Client: The target is Immunity protein 51 from Cytophagales: MENIFPFKVYAIPEHLRVENALFGITANVESDPALEGYFYLFEKYGFGGGGLSWEEHITTILEEEAPVLLDQIQGFSTPATLLFYADSEDAVRRFMQLIVPIFADLGKLNKYFSQTDPSDFFE
The starting binder is a nanobody: DVQLVESGGGLVQPGGSLRLSCVASGFTFIRFPVGWVRQAPGKGLEWVSDILPLDMKEFADSVKGRFAISRDNAKNTLYLQMNRLKPEDTAVYYCARHSPLRFGRRGQSGIIAGQGTQVTVSS

Computed backbone of the complex, before any changes:
């Protein structure tokens, strides 16, 4: 599995696995300098911009576009880090196909945020 | 049954140290991001620190360089070493596991925490 900006992907070591999870999908939203512009964009719309904020927006997109995929991934983000566990390479691939086009380009993410109601989000 | 039990709080003078412990049952720490939050009198919850499954450690800016987080996987125990304590660190400290954010399909997001342990920093 390959990294696709802004996300990194790793295989979960066997002794750390829960249920059927095989891969972690992550973004170090506080510590990665390449992601600094994202905080400003989230803040513009009143969002926290931490890992929990990223997770909330991503899961909202998946619920609308591919709700069955939410049976194959589960979020475990912290305030500093976005983290999802995925059960298969196919789940990772589907995640990337849906989310990367929105999140890898700040212009497209800005357009997506402009179409949301900030009061529908808590993080 | 997921349970978290915090201990090790107490009264300490400014500049002192305390080590908090958290024993988990019903799940294993090494498979989940776990950490500490605190609540000062009359205030909301404040994130302190997390440790993630691959031993990545994260700290709020207010405690960086003074606090350390660790775990003993054989004892299913999480630790917070607090050094150079300040009166502003006075709070009830909770060991916490972050649940997934809100899922309309899978369940509720949130935080799972224990009863808390009081830390008071006063001369």
How does it sit on the target?

Consultant: The structures and changes in binding all come from computer predictions, with nothing measured at the bench. Numbering runs sequentially along each chain, without an antibody scheme.

The nanobody gathers around the target loop from F76 to A80. Binder F32 and P33 rest on target F76; binder P33, D50 and L52 meet T78; and binder W47 and H98 touch P79. Binder E58 hydrogen bonds to target T78 and T81. On one flank, binder I30, R31 and L54 surround target L16. On the other, binder L101 and F103 reach the target's helices.

Client: What does mutating the binder from E to W at position 58 do?

Consultant: It is predicted to destabilize the complex greatly. Besides bonding to the two threonines, binder E58 lies against target A80. Tryptophan is much larger and cannot accept hydrogen bonds as a carboxylate does, which may be why the variant has no reliable placement on the target.

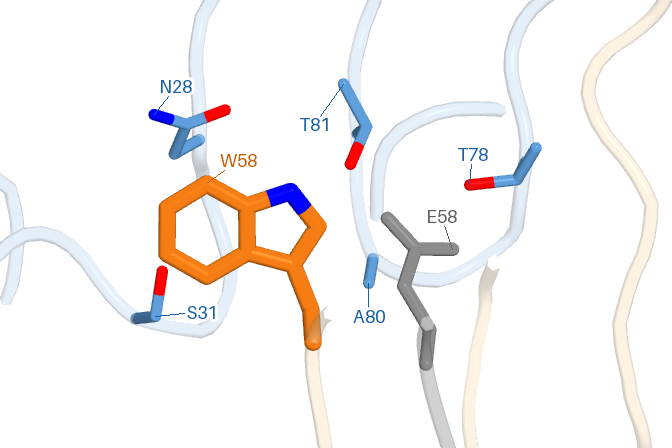
E to W at position 58, with the old side chain gray, the new one orange, and target residues including T78, A80 and T81 blue. Dashes in these pictures mark polar contacts in a single prediction; only those that persist from model to model count as bonds in the text.

Client: How about I to T at position 30 with H to F at position 98?

Consultant: That variant is less likely to bind, by the model. Binder I30 normally touches target L16, and H98 touches target P79, but the new contacts are uncertain. Threonine offers less hydrophobic surface and phenylalanine lacks histidine's polar nitrogens, so either could be responsible.

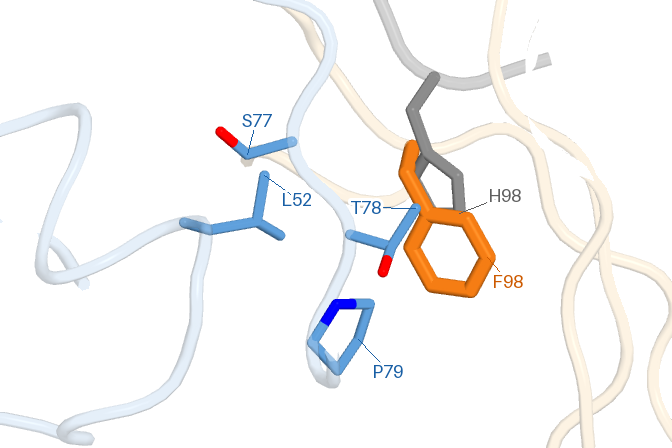
H to F at position 98, with target L52, S77, T78 and P79.

Client: And P to F at position 33 with L to I at position 54?

Consultant: Binding becomes far less likely, by the model, and no dependable arrangement emerges. Binder P33 fits against target F76 and T78, while L54 covers target Y10, P13 and L16. A phenyl ring may crowd the first site, or isoleucine's earlier branch may fit the second poorly.

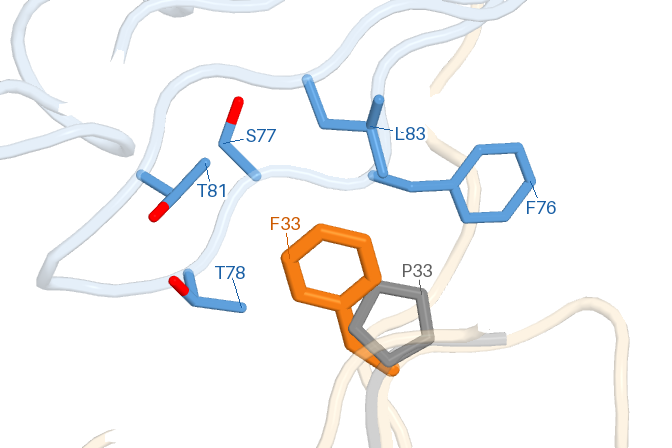
P to F at position 33, laid onto the earlier design's pose, with target F76, T78 and L83.

Client: What of R to H at position 31 plus L to R at position 101?

Consultant: The pair is predicted to destabilize the complex severely. In the running best, binder R31 leans on target L16 and binder L101 on target E55. Arginine might seem a natural partner for that glutamate, but the variant cannot be placed with confidence, and the two effects cannot be separated.

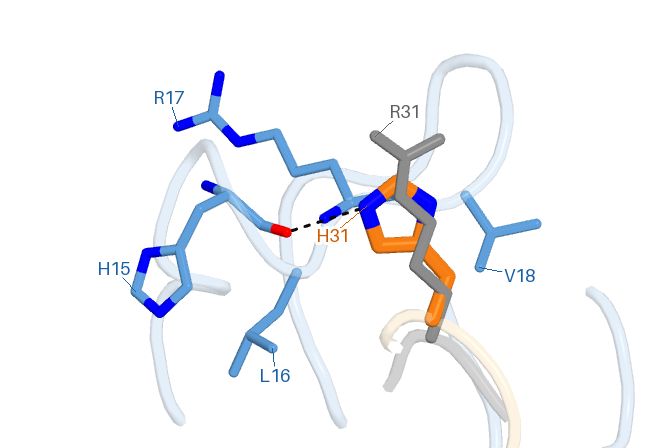
R to H at position 31, with target H15, L16, R17 and V18.

Client: What happens with S to Q at position 99 and S to G at position 109?

Consultant: These mutations are predicted to stabilize the complex, and both enter the running best. Neither serine has a steady partner on the target. Binder Q99 now grazes target G75 and F76, and G109 grazes target E123. Elsewhere, the backbone of binder R31 gains a hydrogen bond to target Y85, and P33 reaches target L83. The benefit may come from this closer seating, though neither mutation can be credited alone.

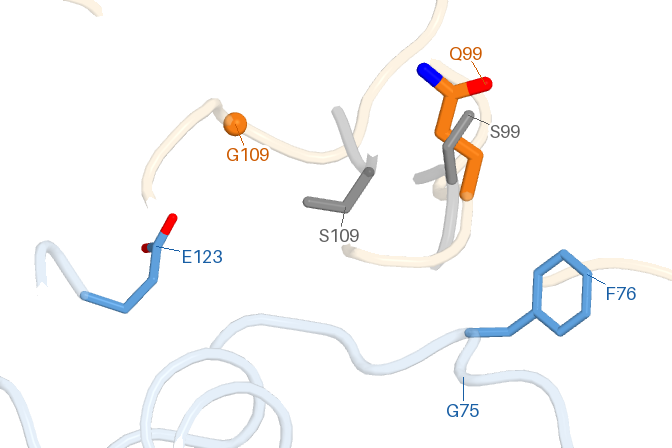
S to Q at position 99 and S to G at position 109, with the old binder laid onto the new pose near target G75, F76 and E123.

Client: And F to I at position 29?

Consultant: By the model, this variant is far more likely to bind, and it becomes the running best. Neither side chain holds a contact with the target, so the effect is probably indirect, perhaps through the shape of the loop carrying binder residues 30 to 33. Binder H98 gains contact with target P79, while L101 trades target E56 for target L52 and E123.

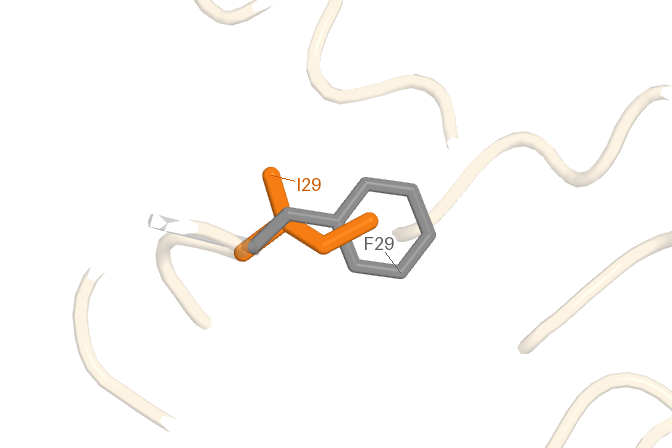
F to I at position 29, with no target residue close enough to draw.

Client: How does P to Y at position 33 fare alongside L to V at position 54?

Consultant: It is predicted to destabilize the complex sharply, leaving the binder's position unresolved. Tyrosine may not fit where compact P33 meets target F76, T78 and L83. Valine also shortens the reach toward target Y10, P13 and L16.

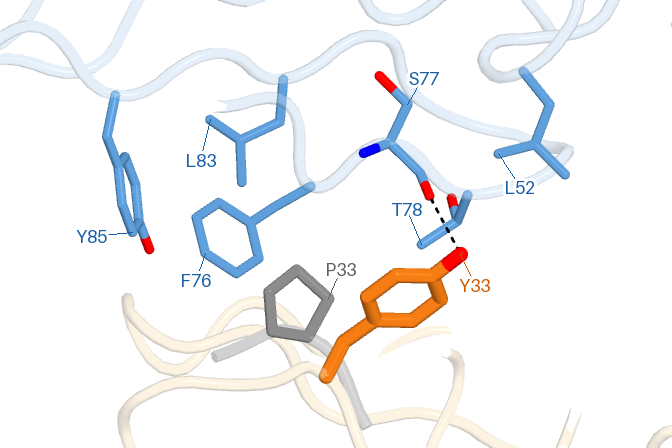
P to Y at position 33, with target F76, T78, L83 and Y85.

Client: What about P to T at position 33 alone?

Consultant: The model makes binding much less likely, with no trustworthy placement. Threonine is small, so bulk cannot be the whole problem at this position. Proline probably supplies both a snug nonpolar ring against target F76, T78 and L83 and a backbone restraint that none of the three replacements offers.

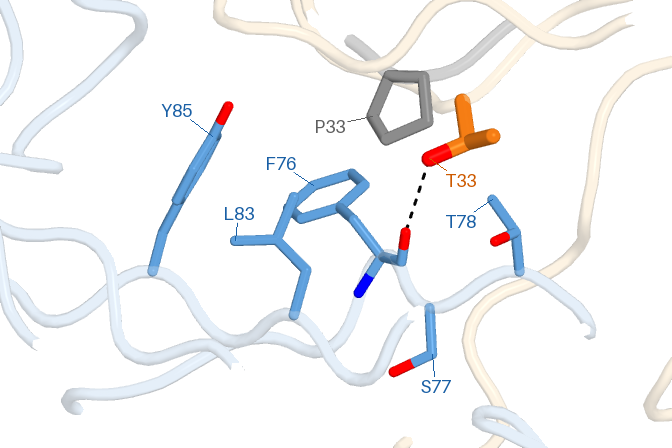
P to T at position 33, with target F76, S77, T78 and L83.

Client: Take P to Y at position 53 with R to T at position 102.

Consultant: A large destabilization is predicted. Binder P53 only brushes target L16 and Y85, and R102 lies against target T59; where their replacements sit is unclear. Losing proline could reshape its loop, while threonine may be too short to reach the target helix.

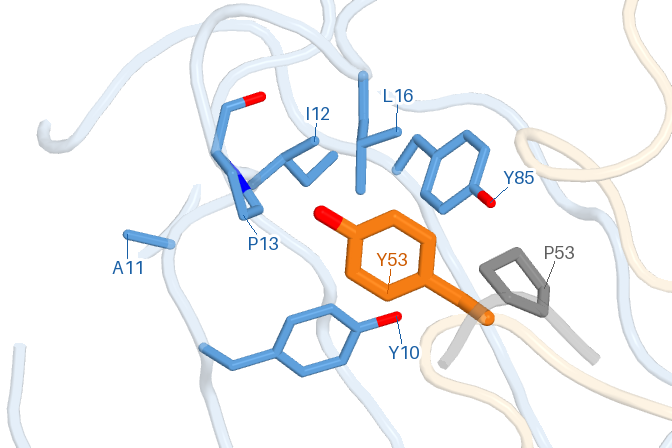
P to Y at position 53, with target Y10, P13, L16 and Y85.

Client: What does R to E at position 105 do?

Consultant: It leaves the design less likely to bind, by the model. Neither residue touches the target steadily, yet binder L101 loses target L52 and E123. A negative charge may be unwelcome near this acidic surface, but direct contacts do not explain the result.

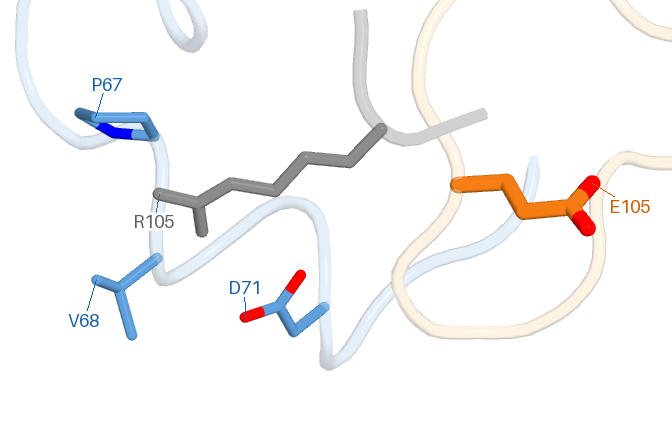
R to E at position 105, with target P67, V68 and D71.

Client: And H to Q at position 98 with R to Y at position 105?

Consultant: Together they are predicted to destabilize the complex greatly. Binder H98 rests on target T78 and P79, whereas Q98 only skims S77 and P79. Position 105 still has no steady partner. Binder R106 gains a salt bridge to target E63, but the backbone bond to target Y85 and contacts with target L83 and L52 are lost. The histidine ring may help seat the binder, though its role is not isolated.

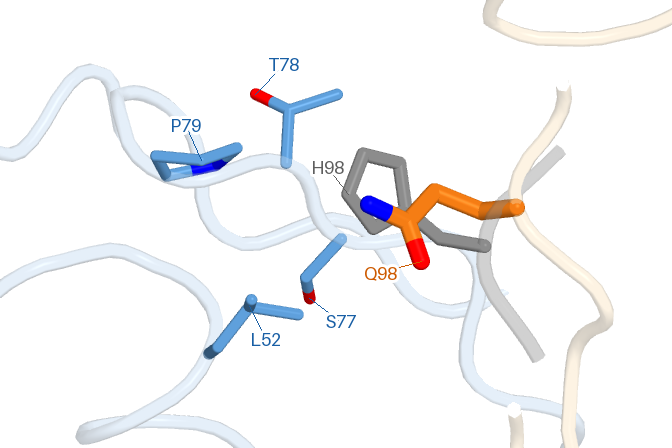
H to Q at position 98, with target L52, S77, T78 and P79.

Client: What about R to K at position 31, M to R at position 56 and R to I at position 106?

Consultant: This variant is more likely to bind, by the model, and all three mutations join the running best. Binder M56 scarcely reaches target N28 and T81, whereas R56 lies against N28 and hydrogen bonds to target S31, plausibly a better match for that polar patch. Binder K31 keeps the bonds to target R17 and Y85 but drops one to the H15 backbone. I106 gives up a salt bridge to target D71. Which change drives the net gain is unknown.

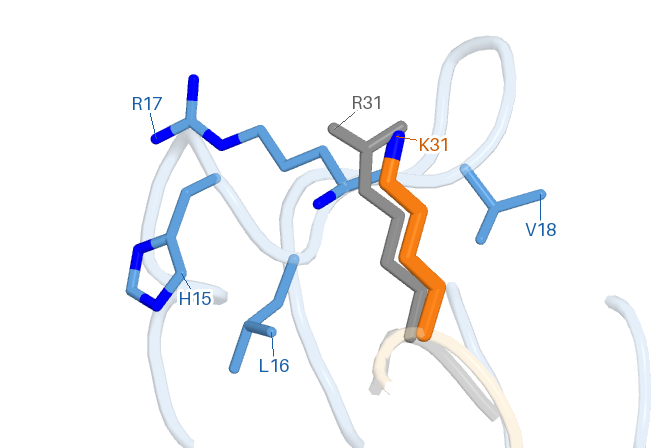
R to K at position 31, with target H15, L16, R17 and V18.

Client: How does L to R at position 52 turn out?

Consultant: It is predicted to destabilize the complex strongly. Binder L52 sits against target T78 and T81. Arginine keeps T81 and adds hydrogen bonds to target T26 and N28, but binder E58 loses both threonine bonds and R56 loses its bond to target S31. The new bonds seem to come at the cost of a more valuable network.

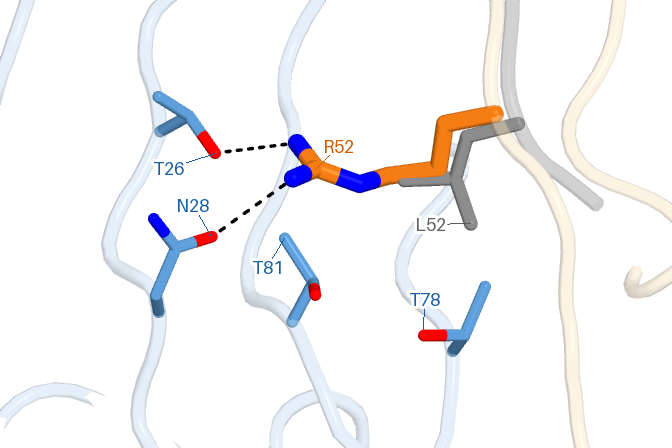
L to R at position 52, with target T26, N28, T78 and T81.

Client: Consider D to Q at position 50, R to T at position 56 and R to W at position 102.

Consultant: That combination is far less likely to bind, by the model. Binder Q50 adds hydrogen bonds to target T78 and T81, where D50 simply touches T78. However, T56 loses target N28 and S31, and W102 loses arginine's packing and hydrogen bond to the backbone of target L70. The Y85 bond on the target's other flank goes too. Extra central bonds apparently cannot offset these losses.

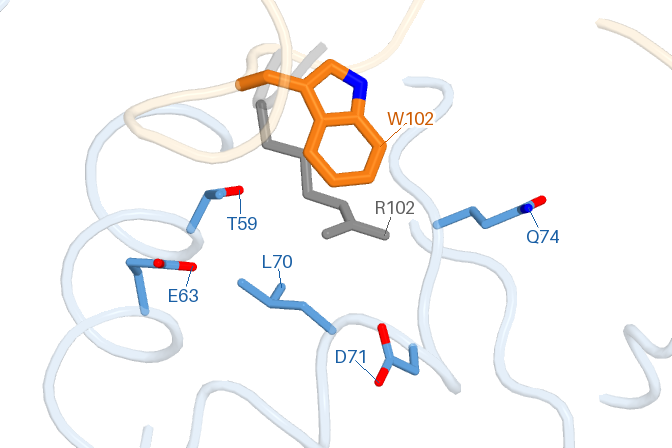
R to W at position 102, with target T59, E63, L70 and D71.

Client: And H to M at position 98 with R to F at position 102?

Consultant: The prediction is a much less stable complex. Binder H98 and R102 hydrogen bond to the target backbone at S77 and L70, respectively, which these nonpolar replacements cannot reproduce. M98 only grazes target S77 and T78, and F102 has no lasting contact. Binder E58 also loses its bond to target T78, although D50 gains one.

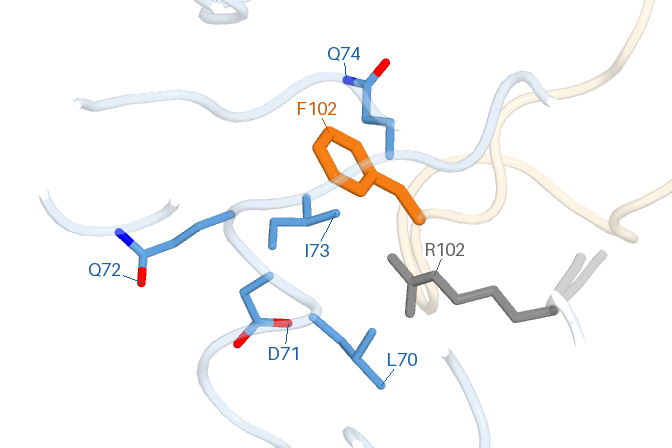
R to F at position 102, with the old binder laid onto the new pose near target L70, D71 and Q74.

Client: What comes of E to L at position 58, Q to Y at position 99 and L to A at position 101?

Consultant: They are predicted to destabilize the complex. Binder L58 still touches target A80 but cannot bond to the threonines. A101 gives up leucine's packing against target L52, E55 and E56, and its backbone bond moves from E55 to E123. Y99, like Q99, makes only glancing contact. The losses at 58 and 101 are plausible causes, though their shares are unknown.

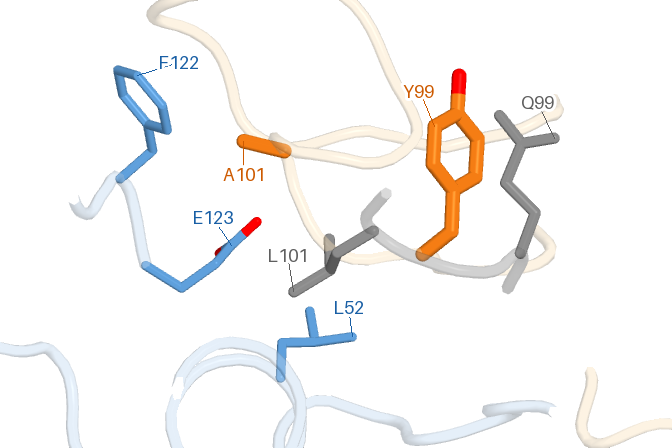
L to A at position 101 and Q to Y at position 99, with the old binder laid onto the new pose near target L52, F122 and E123.

Client: Which design is best overall?

Consultant: The one carrying I29, K31, R56, Q99, I106 and G109, which by the model is far more likely to bind than the start and has a confidently predicted interface. Its sequence is: DVQLVESGGGLVQPGGSLRLSCVASGFTIIKFPVGWVRQAPGKGLEWVSDILPLDRKEFADSVKGRFAISRDNAKNTLYLQMNRLKPEDTAVYYCARHQPLRFGRIGQGGIIAGQGTQVTVSS

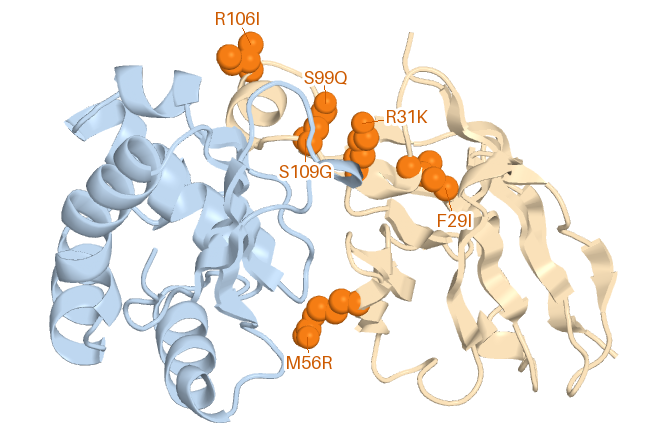
The whole final complex, with the target pale blue, the binder pale orange and side chains that differ from the start as orange spheres.

Client: So what does this target want from a binder?

Consultant: The predictions favor a close fit around target F76 to T81. Single mutations make the clearest case for three binder residues there: a compact proline at 33, a nonpolar leucine at 52 and a glutamate at 58 that accepts hydrogen bonds from both threonines. Behind the interface, they favor isoleucine over phenylalanine at 29 and arginine over glutamate at 105.

Combined mutations give more tentative support to histidine at 98 and arginine at 102 for bonding to the target backbone, arginine at 56 for the polar patch, lysine at 31 and leucine at 54 around target L16, and leucine at 101 against the helix. The predictions argue against putting bulky residues around the central loop, stripping polar groups from the backbone-bonding side chains, and adding hydrogen bonds that displace the existing network.